Student: The target is 60S ribosomal protein L38 from Pentapetalae: MPKQIHEIKDFLLTARRKDARSVKIKRSKDAVKFKVRCSKYLYTLCVFDTEKADKLKQSLPPGLSVQDL

The starting minibinder is: DNAEANSYILDKFLALYKAISEGPEKNRRKIMRIIRQILRRARRAGKRKAIEAARKVRRLVKERRYEEAKRALSKYINGAAFQ

The two are predicted to dock like this:
């Protein structure tokens, strides 16, 4: 069951969990969604500013698989 | 370089938030160690905002004002992710 994250801090902490396997970045006209896959849940953060989304991508941990769709 | 310093400092602030959240009294040595690591790297790299944030968190932790420390950390982390 997907879960929404509402703060950048919580998303960054989630992406650094030991069971975080990958992040998918889905870009649409109005928003960029960052979806971090963990063992039990898919966690989604929605970012409405493209420049902020690009900078957030740079803050992801280096060992995490990232697919920018 | 500047990008490497930013990444290191952000990772340490996140680890600091986690250590306080998990138990600030039992993690006291770890918390102080992380703060020193942040200050050392931030001073070397000239990261004034990171220095100020780390000093504020250190003061709040020493005064056992842990919820205020966590709020200060959240404010910094949320802003730093976009720098």
């Amino acid at each position: 069951m997907p879960k929404q994250i509402h703060e950048i801090k919580d998303f960054l902490l989630t992406a650094r969990r030991k069971d975080a396997r990958s992040v998918k970045i889905k870009r649409s006209k109005d928003a960029v969604k960052f979806k971090v896959r963990c063992s039990k849940y898919l966690y989604t953060l929605c970012v409405f500013d493209t420049e902020k989304a690009d900078k957030l991508k740079q803050s992801l941990p280096p060992g995490l698989s990232v697919q920018d769709l | 370089d500047n990008a490497e310093a930013n990444s290191y400092i952000l990772d340490k602030f996140l680890a600091l938030y986690k250590a306080i959240s998990e138990g600030p009294e039992k993690n006291r040595r770890k918390i102080m160690r992380i703060i020193r690591q942040i200050l050392r790297r931030a001073r070397r790299a000239g990261k004034r905002k990171a220095i100020e944030a780390a000093r504020k968190v250190r003061r709040l932790v020493k005064e056992r004002r842990y919820e205020e420390a966590k709020r200060a950390l959240s404010k910094y982390i949320n802003g730093a992710a976009f720098q």

All structures and effects on binding here are computed predictions, not measurements.

The first round is I77->E + F82->T. Binder I77 rests against target K9, and F82 against target I8 and K52. What happens?

Tutor: The pair is inferior to the start by the score, and no reliable complex emerges. Both substitutions remove nonpolar surface, which may be the cost, but their effects can't be separated.

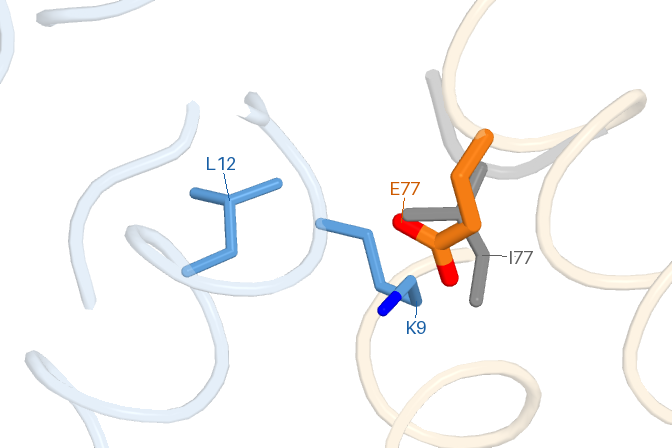
I77->E is overlaid on the earlier pose near target K9 and L12, with the old side chain gray, the new one orange and target residues blue. Each close-up shows one of several predicted models, with close polar atoms joined by dashes; some don't hold up in repeat predictions, and the text doesn't count them.

Student: Next is L14->D + S74->Q. L14, in the binder's first helix, touches target L12, L13 and R16, while S74, in the fourth, touches target K9.

Tutor: The calculation disfavors it and cannot place the binder with confidence. Burying a charged aspartate against two leucines is plausibly costly, though the glutamine may contribute.

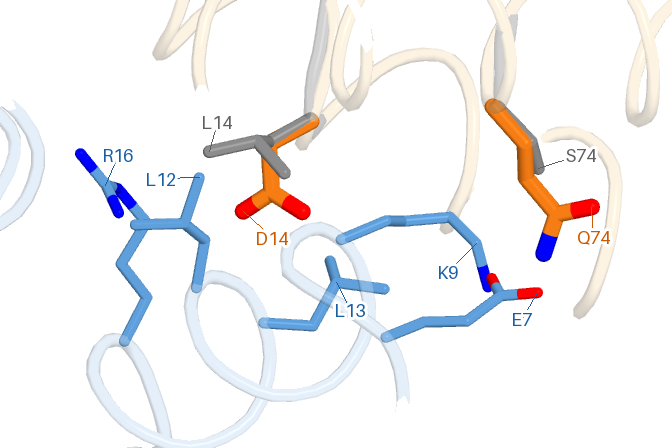
L14->D + S74->Q is overlaid on the earlier pose beside target K9, L12, L13 and R16.

Student: What about D11->K? D11, in the first helix, forms a salt bridge with target R16.

Tutor: That is inferior by the score, so the start remains the current lead. The pose is uncertain, but lysine presumably turns an attraction to the arginine into repulsion.

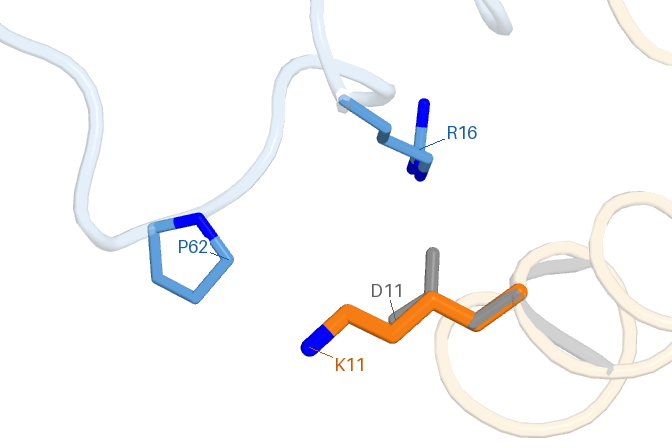
D11->K is shown on the earlier pose with target R16 and P62.

Student: And A80->F? This alanine sits in the binder's terminal loop and has no consistent partner on the target.

Tutor: The calculation favors it, and it becomes the current lead. F80 settles against target I8, L12, L56 and S59, suggesting that the ring covers a largely hydrophobic patch that alanine couldn't reach. Binder N78 also gains hydrogen bonds to target E7 and the I8 backbone, while binder F82 leaves I8.

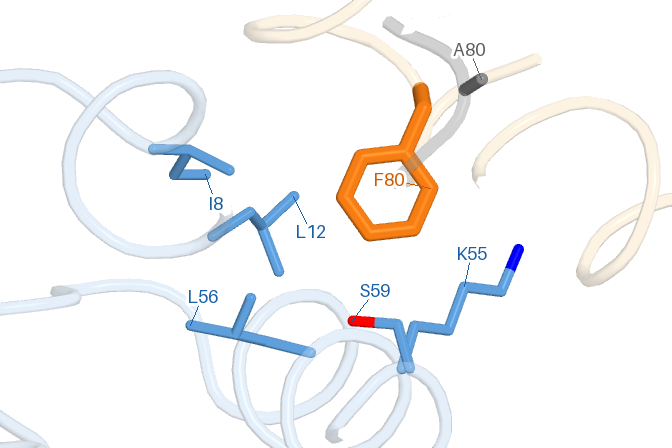
A80->F is shown with target I8, L12, K55, L56 and S59.

Student: Now L10->E + Y17->Q, both in the first helix. L10 lies against target L12, and Y17 against target K9 and L13.

Tutor: By the score this is far inferior to the current lead, and it yields no dependable pose. Polar side chains probably cover the target's leucines poorly, although neither substitution is tested alone.

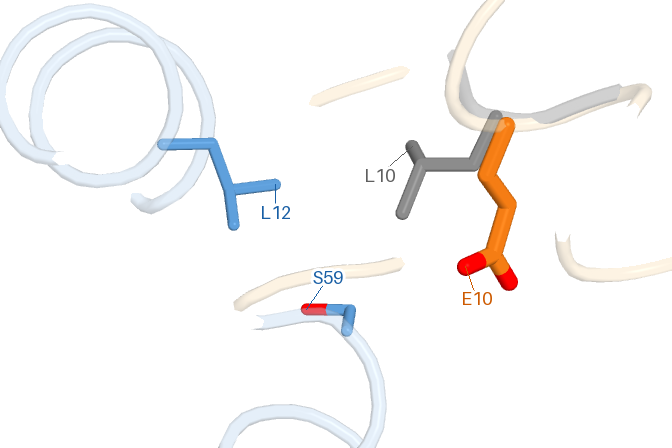
L10->E is overlaid on the earlier pose near target L12 and S59.

Student: How does L14->A + I77->F fare? L14 touches target L12, L13 and R16, and I77, in the fourth helix, touches target K9.

Tutor: It is disfavored by the calculation. F77 reaches target K9, L12 and L13, and binder A81 meets target L56, but A14 only grazes L13 and R16. Binder L10 loses target L12, and binder N78 its bond to target E7. The added ring apparently doesn't make up for packing lost along the first helix.

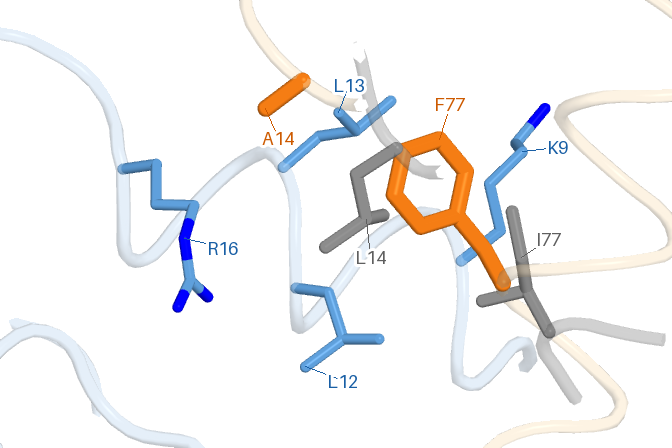
L14->A + I77->F appears with target K9, L12, L13 and R16.

Student: Then comes S74->N + F82->A. In the current lead, S74 touches target K9, and F82, in the loop, touches target K52.

Tutor: The calculation strongly disfavors the pair. There is no trustworthy pose, so contacts can't explain it. Crowding near K9 and loss of the ring are both possible causes.

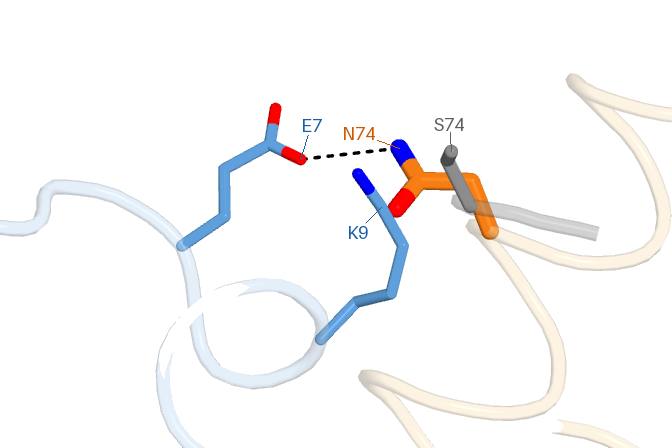
S74->N is shown beside target E7 and K9.

Student: What does L14->K do on its own, at the contact with target L12, L13 and R16?

Tutor: It comes out far inferior by the score, with no reliable placement. Lysine would bring a positive charge against two leucines and an arginine, which probably suits none of them.

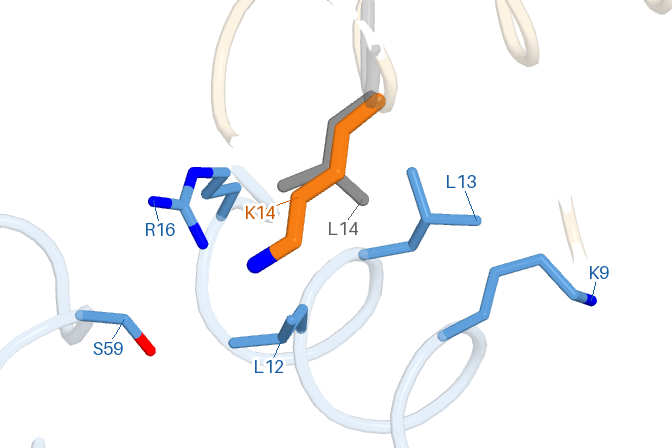
L14->K is overlaid on the earlier pose near target L12, L13 and R16.

Student: And L14->M, facing those same target residues?

Tutor: Methionine is also inferior by the score. It keeps target L12 and L13 but loses R16. Staying nonpolar seems to preserve the docking, while leucine's branched shape may fit better than a flexible chain.

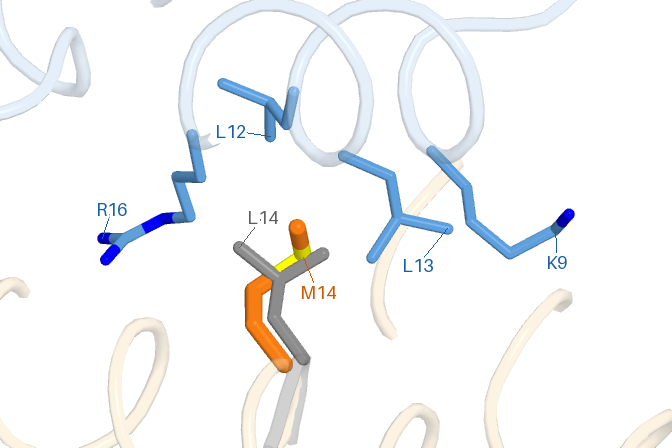
L14->M appears with target K9, L12, L13 and R16.

Student: The next round is L10->W + D11->Y. L10 touches target L12, and D11 pairs with target R16.

Tutor: This is heavily disfavored by the calculation, and the binder's position is unresolved. Tyrosine cannot form the salt bridge, and tryptophan may be too bulky. Either could account for it.

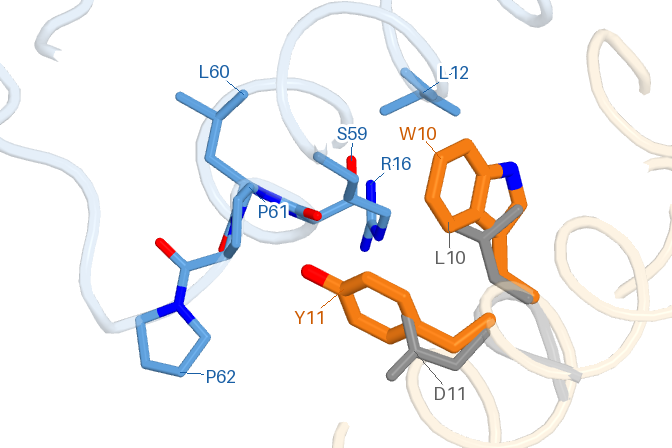
L10->W + D11->Y is laid onto the earlier pose near target L12, R16 and S59 through P62.

Student: What about S74->E + F80->E? S74 meets target K9, and F80 covers target I8, L12, L56 and S59.

Tutor: By the score it is far inferior, again without a credible pose. A glutamate near K9 might seem attractive, but replacing the ring with a charge at a hydrophobic patch plausibly outweighs any benefit.

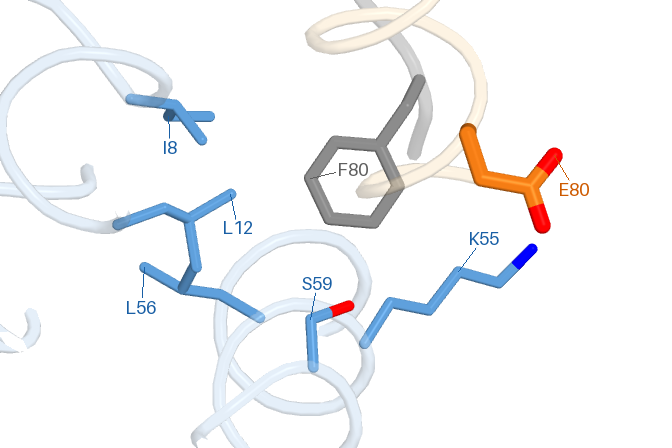
F80->E is shown with target I8, L12, K55, L56 and S59.

Student: Now S7->Q + K18->E. Both positions are in the first helix, and neither keeps a steady hold on the target.

Tutor: The calculation strongly favors this pair, which joins F80 in the current lead. Q7 reaches target S59, while E18 lies against target L13 and forms a salt bridge with R16. Longer reach and a complementary charge may both help, though the credit can't be divided.

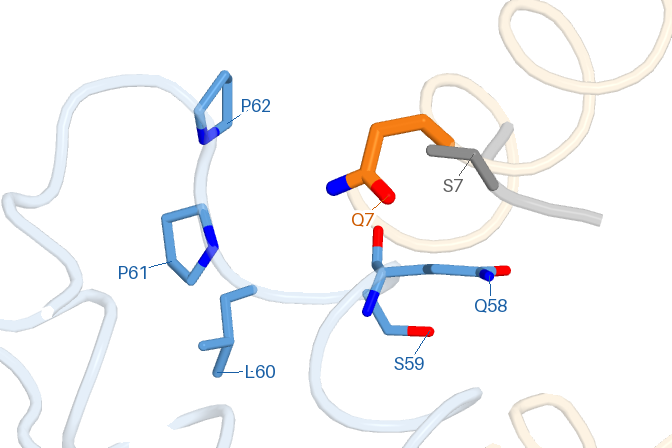
S7->Q is shown beside target Q58, S59, L60, P61 and P62.

Student: And K75->E + G79->N? These are in the fourth helix, also without lasting target contacts.

Tutor: The result is far superior by the score, so both are carried into the current lead. Their own contacts explain little: E75 has no steady partner, and N79 just brushes target K52. Elsewhere, binder Q7 gains hydrogen bonds to target R16 and the L60 backbone, and binder L10 meets R16. Binder E18 loses its salt bridge, and binder F82 leaves K52. Replacing glycine may steady the helix end, and less positive charge may suit this basic target.

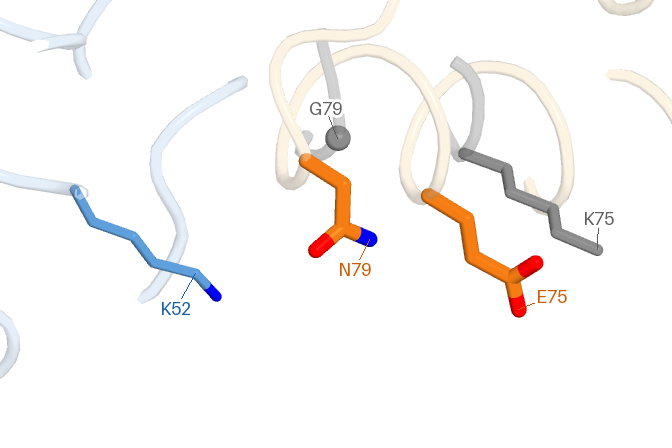
K75->E + G79->N is shown with target K52.

Student: Next is Y17->F + F80->E. Y17 now lies against target K9 and hydrogen bonds to it, and F80 touches target I8, K52, K55 and L56.

Tutor: It is disfavored by the calculation. F17 touches target K9 and L13 without the hydrogen bond, and E80 finds no stable contact. Binder Q7 loses its bonds to target R16 and L60, although binder E18 regains R16 and binder S74 bonds to K9. Losing the ring at 80 is a likely cost, but the missing hydroxyl could matter too.

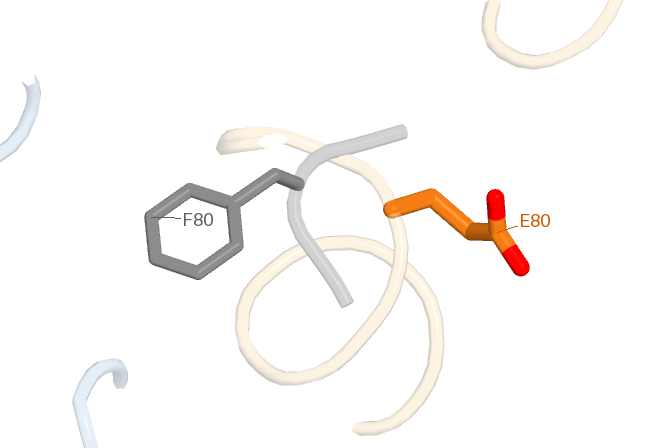
F80->E is shown with the old binder laid onto the new pose and no target residue near enough to draw.

Student: What of Y17->W + F80->A, starting from those same contacts?

Tutor: That pair is far inferior by the score. W17 stays against target K9 with no hydrogen bond, and A80 makes no lasting contact. Binder Q7 trades its bonds to target R16 and L60 for one to the S59 backbone. Alanine probably leaves the hydrophobic patch uncovered, and tryptophan may add its own penalty.

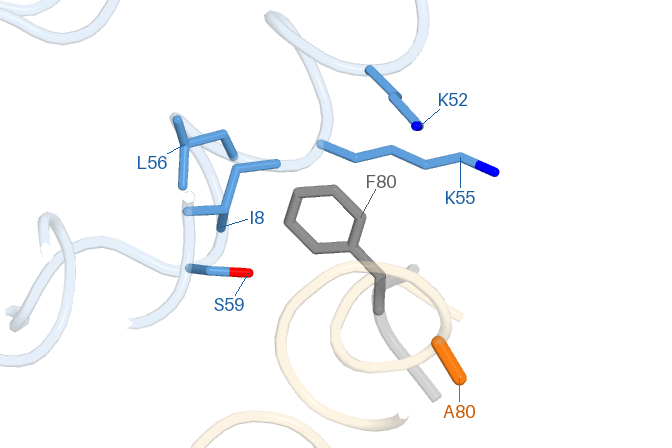
F80->A appears with target I8, K52, K55, L56 and S59.

Student: And F80->L alone, where the ring meets target I8, K52, K55 and L56?

Tutor: The calculation disfavors leucine. It retains I8, K55 and L56 but misses K52. Binder Q7 and L10 also lose target R16, and binder F82 loses target S59. This isolated change suggests that the ring's size or flat shape matters beyond being nonpolar.

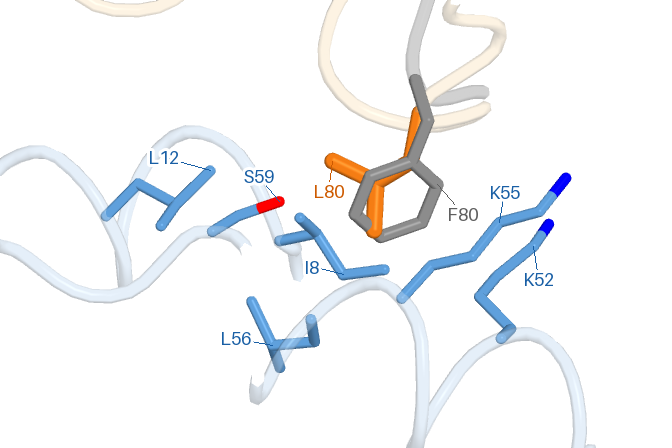
F80->L is shown among target I8, L12, K52, K55, L56 and S59.

Student: How about D11->Y by itself? D11 still has its salt bridge to target R16.

Tutor: By the score, it is far inferior. Y11 hydrogen bonds to the backbone of target S59 and L60 and touches P61. Binder E18 picks up R16, and binder F82 gains target I8 and L12. Yet binder positions 7, 10 and 11 all lose R16, and Q7 loses L60. That arrangement around the arginine seems worth more than the replacement contacts.

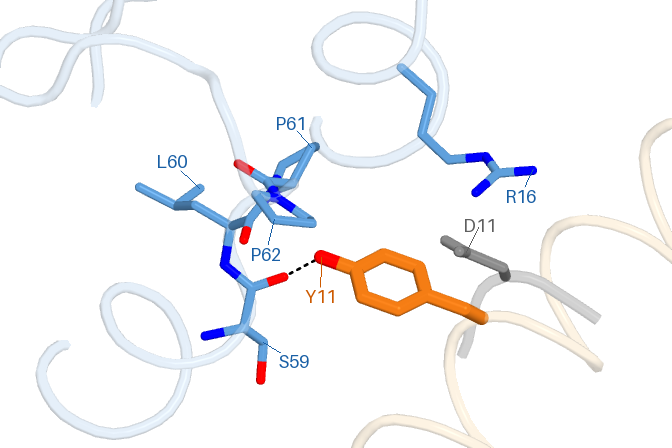
D11->Y is shown with target R16, S59, L60, P61 and P62.

Student: Now Q7->E + L10->M. Q7 hydrogen bonds to target R16 and the backbone of Q58 and L60, and L10 touches target L12, R16 and S59.

Tutor: The pair is strongly disfavored by the calculation. E7 only skims target Q58, and M10 target S59. Binder E18 regains R16, but the loop shifts, with binder F82 replacing F80 at target K52 and binder Q83 losing its bond to the target K55 backbone. Glutamate lacks glutamine's ability to donate hydrogen bonds to backbone carbonyls, which may be part of the reason.

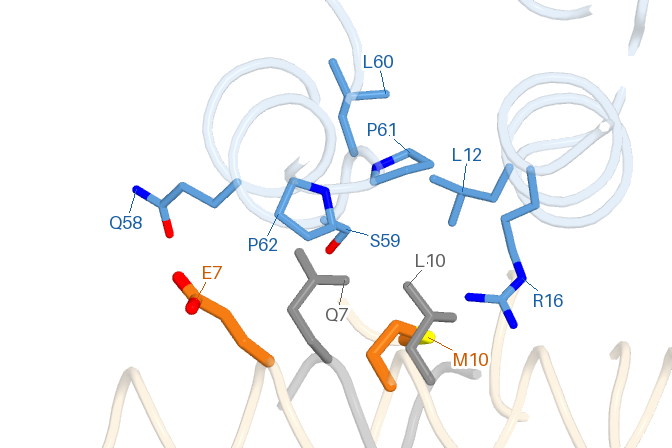
Q7->E + L10->M appears with target L12, R16 and Q58 through P62.

Student: And Q7->E + L10->F, replacing the same residues around target R16?

Tutor: It too is far inferior by the score, this time with no convincing pose. The ring may crowd the site, but both rounds contain E7, so the effect of position 10 stays uncertain.

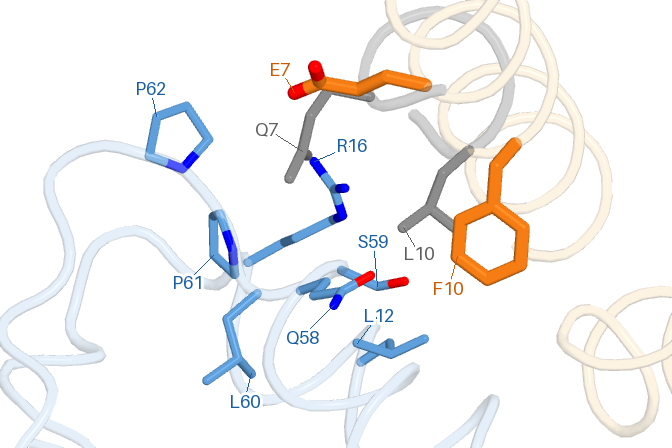
Q7->E + L10->F appears with target L12, R16 and Q58 through P62.

Student: Which design is best overall?

Tutor: The one carrying S7->Q + K18->E + K75->E + G79->N + A80->F. It is far superior to the start by the score, and its interface is predicted with confidence: DNAEANQYILDKFLALYEAISEGPEKNRRKIMRIIRQILRRARRAGKRKAIEAARKVRRLVKERRYEEAKRALSEYINNFAFQ

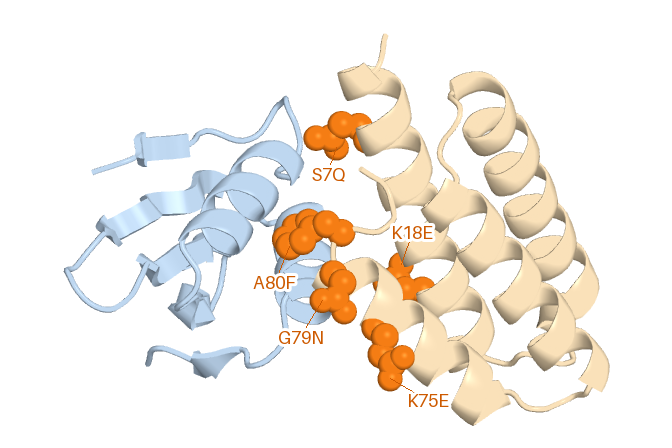
The final complex has the target in pale blue and the binder in pale orange, with side chains changed from the start as orange spheres.

Student: So what does this target want from a binder?

Tutor: The predictions favor a nonpolar core with well-placed polar partners around it. Binder L10 and L14 cover the target helix around L12 and L13, and a phenylalanine at 80 sits against target I8, K52, K55 and L56. Target R16 is best served by an aspartate at binder 11, alongside a glutamine at 7 that also reaches the target backbone. Single substitutions give the firmest support to binder D11, L14 and F80.

Binder Y17, I77 and N78 gather around target K9, binder E18 touches target L13, and binder F82 and Q83 meet the target around K55 and S59, though none is tested alone. E75 and N79 are favored together in the binder, perhaps indirectly.

The predictions argue against charge at binder 10, 14 or 80, smaller side chains at 14 or 80, and giving up the aspartate at 11. Although the target is basic, an added acidic residue seems unhelpful wherever it displaces nonpolar packing or a hydrogen bond donor.